The target is a winged helix-turn-helix DNA-binding domain-containing protein from Cyanobacteriota.

Target sequence: MHPQPTNDTAPQGDAEERDQRSWKRAERAVCSLPYRRTFYGLVSDQAISSAGFCQRTDLDRLFRGRVAAPDSVENDWIWLIRLGVLRREVDGQGLTERVRLTPMGRQLLATWPAEIPTATPLQRLQHWVSRYRPRR

Starting nanobody binder, numbered sequentially like the target: QVQLQESGGGLVQAGGSLRLSCAASGSVSSLNPTTWYRQAPGKQREWVATMITRIGTKYASSVEGRFTLSRDNAKNTVYLQMNSLKPEDTAVYYCNLGDIANQYWGQGTQVTVSS

A model of the two together, with the target as the first chain:
């Protein structure tokens, strides 16, 4: 008798619906945050830390915000990790402070051949609510 | 290795239909998303449609309602059904498979829509 997985009893259609919701949250976040397409290209090729990012001399090519404050950048990246867009790089000693683009992030960015679209006001609101709404 | 071959292009009258095929040698499911682009002479390459398995399909506004993207995993083939064709749909159509780190392109297939 093969084991019955009780924690994954949802129908296949429900799994796809969860994937679609997660995708929409990630899409809204990427479009709402101040990171340029070139930033996502960079972290696809190499891992960087938020502190290292903020010290770069080519920051204008990667970030369109006025100020790249390290704590604000780190908070953005933690949210992108929760959404599955970024992940921490792992070395032989465990998780590092550096981030890489996930397979899901690479797929999402591939849906826009040029620039990341500017988030609509509704998308910005939905992103803000999703990110900052209290959870239990 | 992954090789892509587009086919199904040709000359068609306005209002007609064509079905483009993009056949891949290899596992198409590991190279998500699937995207069609087109390029008219003297113009920049234009995004047409993207399919992401389990997520859905998105279309450029200029083709939505007229074009349908589909996939046959058993044949490793992606299809672009083009209905109600217009002269402005004239272009070389390119199939692209993969994410931003690993992309594979076909050689293109010409679609010409005469008025």
């Amino acid at each position: 008798m093969h084991p019955q997985p009780t924690n994954d009893t949802a129908p296949q259609g429900d799994a796809e619906e969860r994937d679609q919701r997660s995708w929409k949250r990630a899409e809204r976040a990427v479009c709402s945050l101040p990171y340029r397409r070139t930033f996502y290209g960079l972290v696809s090729d190499q891992a960087i830390s938020s502190a290292g990012f903020c010290q770069r001399t080519d920051l204008d090519r990667l970030f369109r915000g006025r100020v790249a404050a390290p704590d604000s950048v780190e908070n953005d990246w933690i949210w992108l990790i929760r959404l599955g867009v970024l992940r921490r790089e792992v070395d032989g000693q465990g998780l590092t402070e550096r981030v890489r683009l996930t397979p899901m992030g690479r797929q999402l960015l591939a849906t826009w051949p040029a620039e990341i679209p500017t988030a609509t006001p509704l998308q910005r609101l939905q992103h803000w609510v999703s990110r900052y709404r209290p959870r239990r | 290795q992954v090789q892509l071959q587009e086919s199904g292009g040709g000359l068609v009258q306005a209002g007609g239909s064509l079905r483009l095929s993009c056949a891949a040698s290899g596992s198409v499911s590991s190279l998500n998303p699937t995207t069609w682009y087109r390029q008219a002479p003297g113009k920049q390459r234009e995004w047409v449609a993207t399919m992401i398995t389990r997520i859905g399909t998105k279309y450029a506004s200029s083709v939505e309602g007229r074009f349908t993207l589909s996939r046959d995993n058993a044949k490793n083939t992606v299809y672009l059904q083009m209905n109600s064709l217009k002269p402005e749909d004239t272009a070389v159509y390119y199939c692209n498979l993969g994410d931003i780190a690993n992309q594979y392109w076909g050689q293109g297939t010409q679609v010409t829509v005469s008025s």

All structures are computed models of the complex, and all binding outcomes are predictions drawn from them rather than measurements.

## Trial 1: N32D and D99L

In the starting binder, the first parent, N32 in CDR1 grazes target Q107, while D99 in CDR3 packs against target R106 and Q107 and forms a salt bridge with R106. Predicted affinity after N32D and D99L stands far below the parent's, which is retained. No reliable complex emerges. Leucine cannot pair with arginine's charge, a plausible cause, although N32D may contribute.

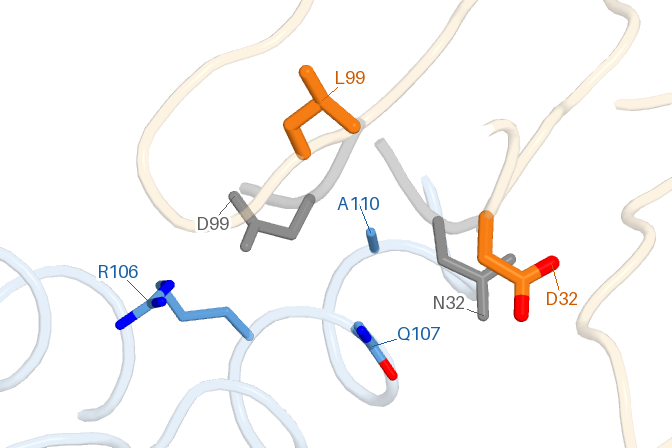
Binder D99L and N32D overlaid on the parent's pose near target R106, Q107 and A110, with old side chains gray, new ones orange and target residues blue. The close-ups each come from a single predicted structure, whose polar contacts are dashed; the text counts only contacts that most of the models share.

## Trial 2: T50V and D99G

Binder T50 in CDR2 lightly contacts target T111, and D99 pairs with target R106. In the presence of T50V and D99G, modeled binding appears greatly diminished, with no dependable pose. Glycine removes both charge and side-chain packing at position 99, again suggesting that the salt bridge matters, though T50's lost hydroxyl is not tested separately.

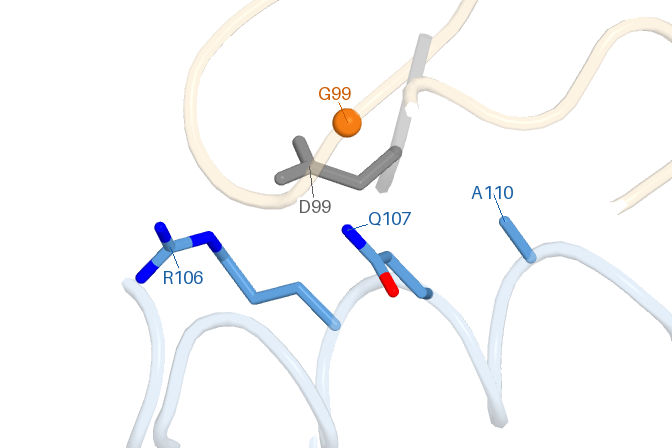
Binder D99G overlaid on the parent's pose near target R106, Q107 and A110.

## Trial 3: I55V and I100V

Binder I55 in CDR2 packs against target D19, Q20 and W23, with a backbone hydrogen bond to Q20. I100 in CDR3 rests against target L101, R106, L109 and A110. The I55V/I100V variant is predicted to be a much weaker binder than the parent, and its placement is uncertain. Each substitution removes just one carbon, so either site may depend on a close fit.

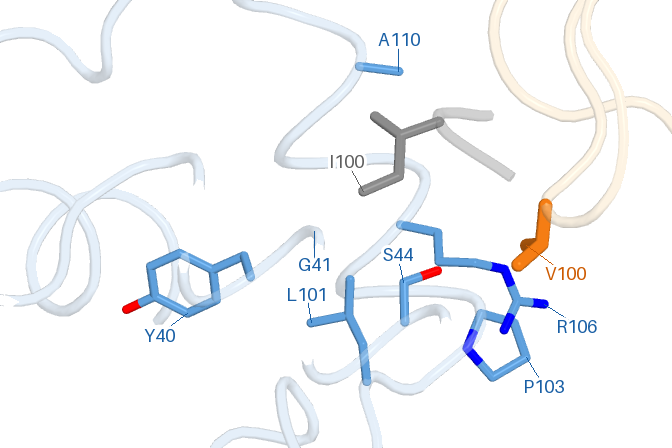
Binder I100V overlaid on the parent's pose near target Y40, L101, R106 and A110.

## Trial 4: D99G and I100R

Binder D99 and I100 both contact target R106, with I100 also reaching the nearby leucines. Computed affinity after D99G and I100R falls far below the parent's, without a credible pose. The pair probably suffers from removing a favorable charge while placing a positive one beside R106, on a largely nonpolar patch.

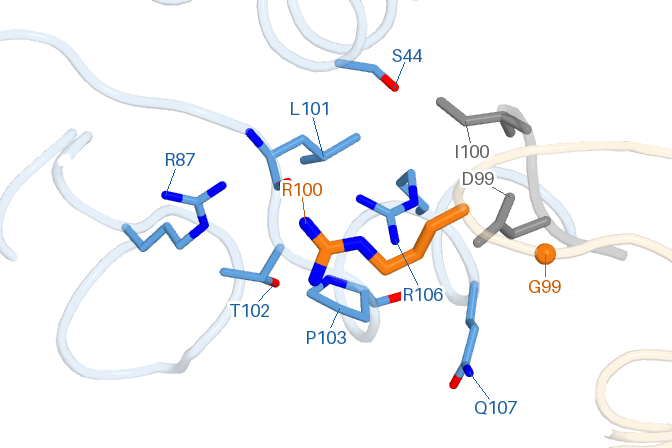
Binder I100R and D99G overlaid on the parent's pose near target L101, R106 and Q107.

## Trial 5: I55V and G98P

Binder I55 lies against target D19, Q20 and W23, while G98, at the start of CDR3, brushes target A110. With I55V and G98P, predicted binding appears sharply reduced, and no clear pose is found. Valine may reach the target helix less well, or proline may distort the backbone leading into D99 and I100.

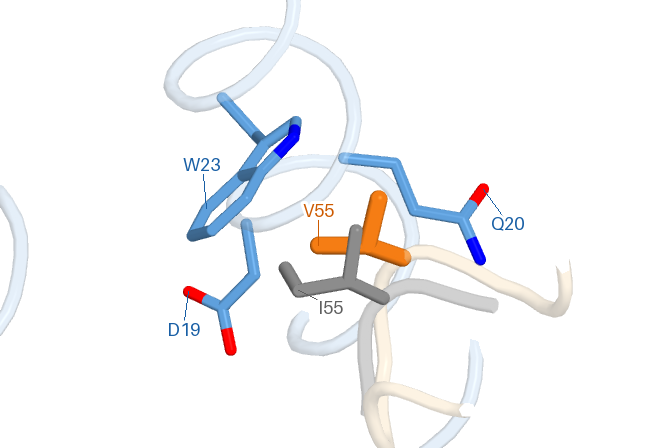
Binder I55V overlaid on the parent's pose near target D19, Q20 and W23.

## Trial 6: R54P and I100G

Binder R54 in CDR2 forms a salt bridge with target D19, and I100 covers the patch around target L109. The R54P/I100G variant is expected to bind much more weakly than the parent and has no reliable placement. Proline forfeits the charge pair and glycine the hydrophobic packing; either loss could explain the result.

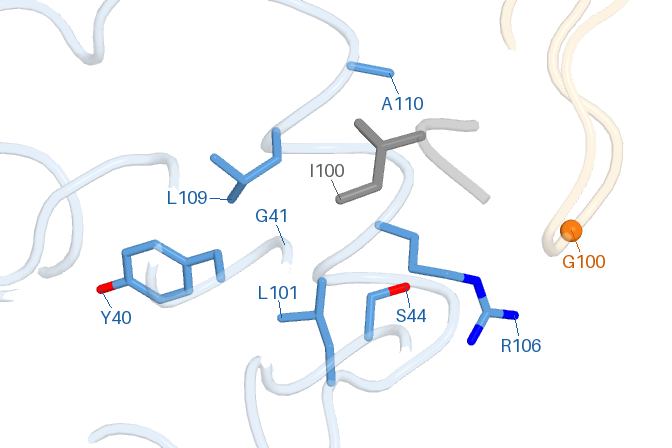
Binder I100G overlaid on the parent's pose near target L101, R106, L109 and A110.

## Trial 7: I55V and K58S

Binder I55 contacts target D19, Q20 and W23, and K58 forms a salt bridge with target E27 along the same helix. Modeled affinity after I55V and K58S stands far below the parent's, with the pose unresolved. Serine is too short and lacks the charge to replace lysine. I55V recurs in poorly faring variants, but never alone, so its share remains uncertain.

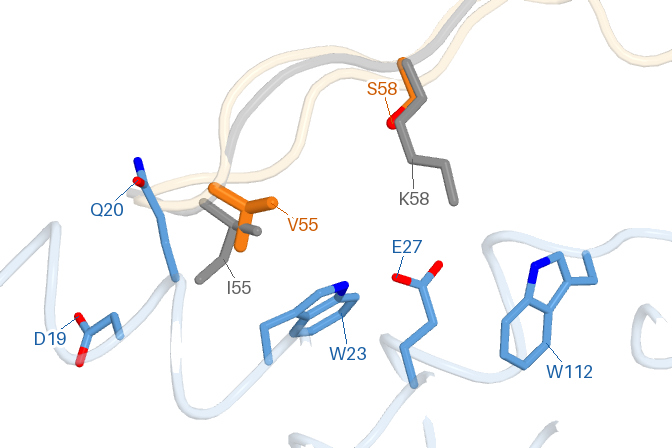
Binder I55V and K58S overlaid on the parent's pose near target D19, Q20, W23 and E27.

## Trial 8: P33L and R54K

Binder P33 in CDR1 packs against target Q107 and A110, and R54 pairs with target D19. In the presence of P33L and R54K, computed binding appears greatly diminished, and no convincing complex forms. Leucine is bulkier and less rigid than proline, while lysine keeps the charge but lacks arginine's reach and hydrogen-bonding geometry. Either difference could be responsible.

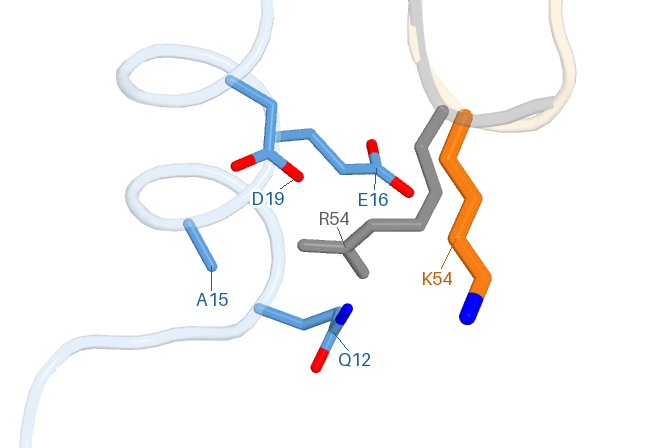
Binder R54K overlaid on the parent's pose near target E16 and D19.

## Trial 9: I55P and I100M

Binder I55 packs on the helix bearing target W23, and I100 against target L101, R106, L109 and A110. The I55P/I100M variant is a much weaker predicted binder than the parent, without a trustworthy pose. Proline may disturb the backbone that hydrogen-bonds to target Q20, and flexible methionine may pack less snugly than a branched side chain.

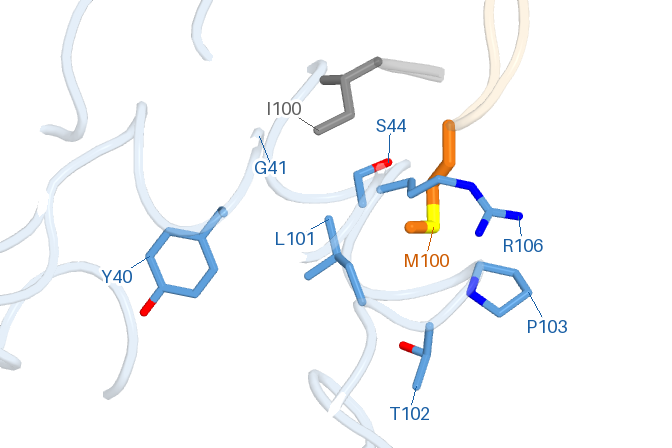
Binder I100M overlaid on the parent's pose near target Y40, L101 and R106.

## Trial 10: L31S and I100L

Binder L31 in CDR1 makes no persistent target contact, whereas I100 touches target L101, R106, L109 and A110. Predicted affinity after L31S and I100L stands above the parent's, and this variant becomes the parent.

Binder L100 keeps target R106 and L109 and trades L101 and A110 for Y40. Binder S31 grazes target Q107, and P33 gains packing against target T111. Leucine branches farther from the backbone than isoleucine, which may suit the surface beside Y40, but the gain cannot be assigned to either substitution alone.

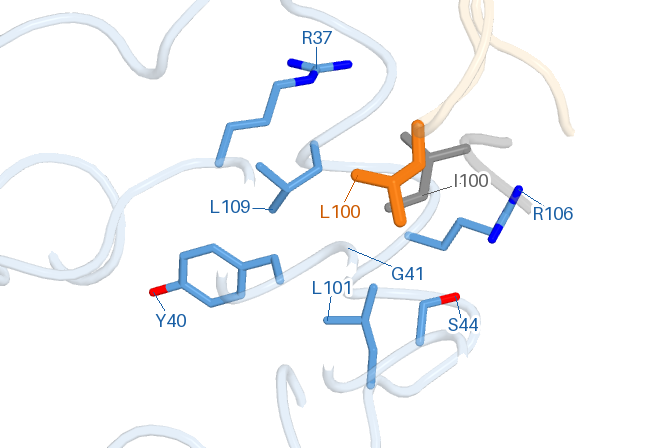
Binder I100L near target Y40, L101, R106 and L109.

## Trial 11: P33F

Binder P33 now packs against target Q107, A110 and T111. With P33F, modeled binding appears greatly diminished, and the binder finds no dependable pose. This single substitution shows that the position is sensitive. Together with the P33L variant, it suggests little room against this helix, or a need for proline's rigidity.

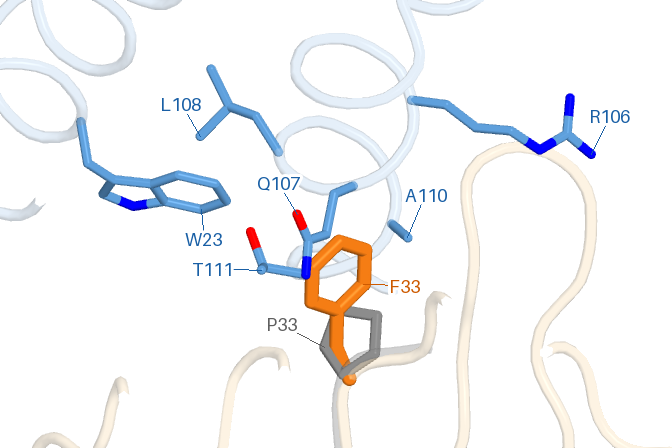
Binder P33F overlaid on the parent's pose near target Q107, A110 and T111.

## Trial 12: L100N

Binder L100 sits against target Y40, R106 and L109. The L100N variant is computed to be a much weaker binder than the parent, with no reliable complex. Asparagine resembles leucine in shape but is polar, so the likely penalty is burying an amide against a mostly nonpolar surface.

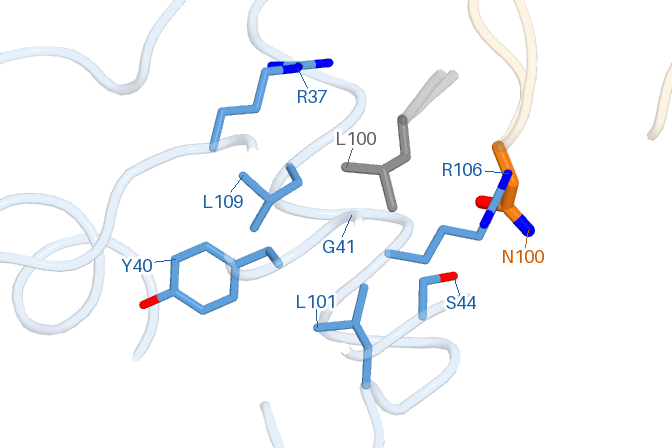
Binder L100N overlaid on the parent's pose near target Y40, R106 and L109.

## Trial 13: I52L and L100S

Binder I52 in CDR2 packs against target W23 and T111, and L100 against target Y40, R106 and L109. Expected affinity after I52L and L100S lies far below the parent's, and placement is uncertain. Small, polar serine probably leaves the patch poorly covered, consistent with L100N. The effect of I52L cannot be separated.

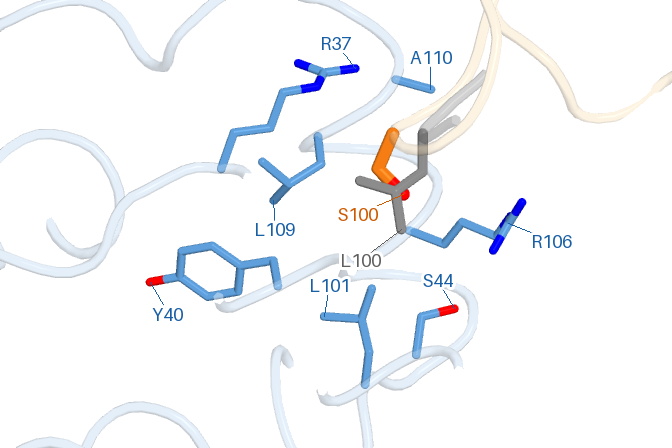
Binder L100S overlaid on the parent's pose near target Y40, R106 and L109.

## Trial 14: A101V

Binder A101 in CDR3 makes only marginal contact with target R106. In the presence of A101V, predicted binding appears enhanced, and the substitution is carried forward. V101 now packs against R106. Its extra methyl groups probably cover more of the arginine side chain, extending the contact made by binder residues 99 and 100.

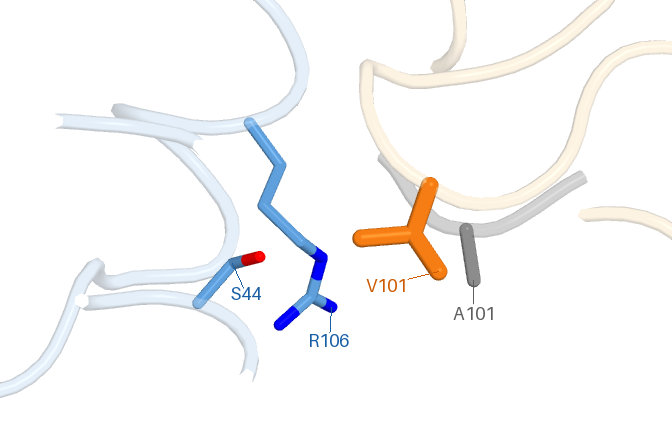
Binder A101V near target S44 and R106, with the earlier binder overlaid on the new pose.

## Trial 15: D99E and L100H

Binder D99 packs against target R106 and Q107 and pairs with R106's charge. L100 contacts target Y40, R106 and L109, and in this parent shares a backbone-to-backbone hydrogen bond with R106. The D99E/L100H variant is modeled as a much weaker binder than the parent, lacking a credible pose. Histidine brings polarity to the nonpolar patch, and the longer glutamate may misplace the charge.

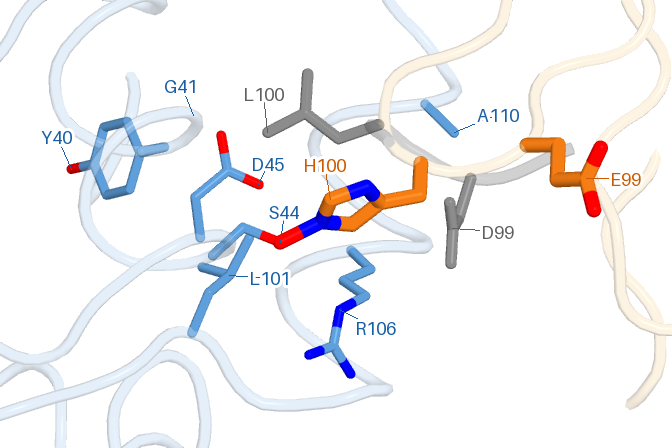
Binder L100H and D99E near target Y40, L101, R106 and A110.

## Trial 16: T53P and N102E

Neither binder T53 in CDR2 nor N102 in CDR3 contacts the target consistently. Computed affinity after T53P and N102E stands above the parent's, and both are kept. Neither new residue makes a lasting contact, and binder P33 loses its packing against target A110, so the contacts do not explain the gain. Proline might stiffen CDR2, but this is conjecture.

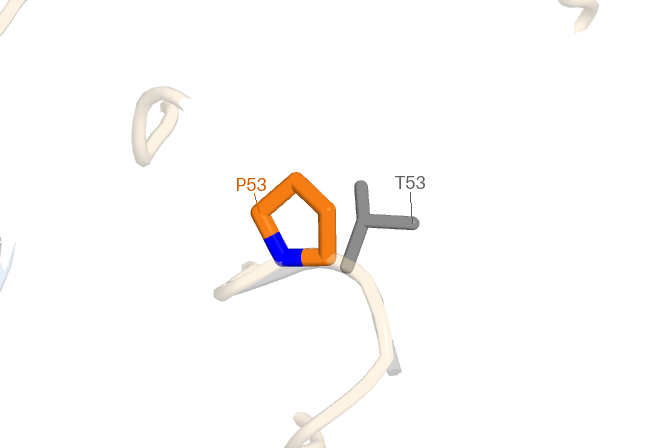
Binder T53P, with no target residue close enough to be drawn.

## Final design and interface preferences

The best design is the trial 16 variant, carrying L31S, T53P, I100L, A101V and N102E. It is predicted to bind far better than the starting nanobody, with a confidently modeled interface.

Final sequence: QVQLQESGGGLVQAGGSLRLSCAASGSVSSSNPTTWYRQAPGKQREWVATMIPRIGTKYASSVEGRFTLSRDNAKNTVYLQMNSLKPEDTAVYYCNLGDLVEQYWGQGTQVTVSS

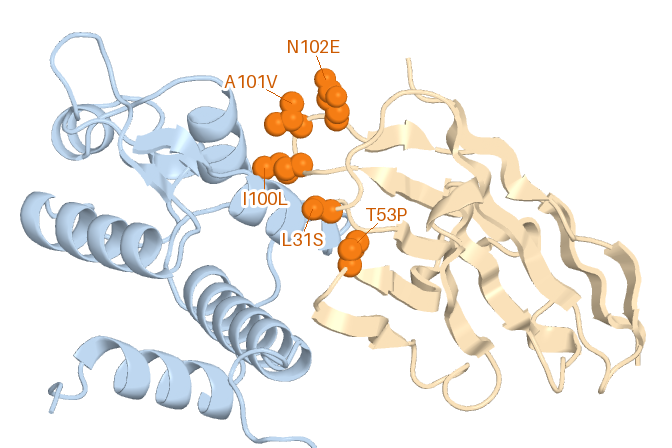
The final complex, with the target pale blue, the binder pale orange and side chains differing from the start as orange spheres.

The predictions favor a CDR3 that surrounds target R106: aspartate at binder position 99 for the salt bridge, leucine at 100 also reaching target Y40 and L109, and a compact hydrophobic valine at 101. Binder P33 fits against target Q107 and T111, and framework Y37 rests on target P113.

In CDR2, the favored arrangement keeps binder I52 and I55 against target W23, the I55 backbone bonded to target Q20, and the positive R54 and K58 paired with target D19 and E27. These residues, like D99, were changed only alongside others, so their individual importance is inferred.

The clearest features to avoid are a bulky side chain at binder position 33 and a polar one at 100. The predictions also disfavor variants that remove a salt bridge or shorten the hydrophobic residues at 55 and 100.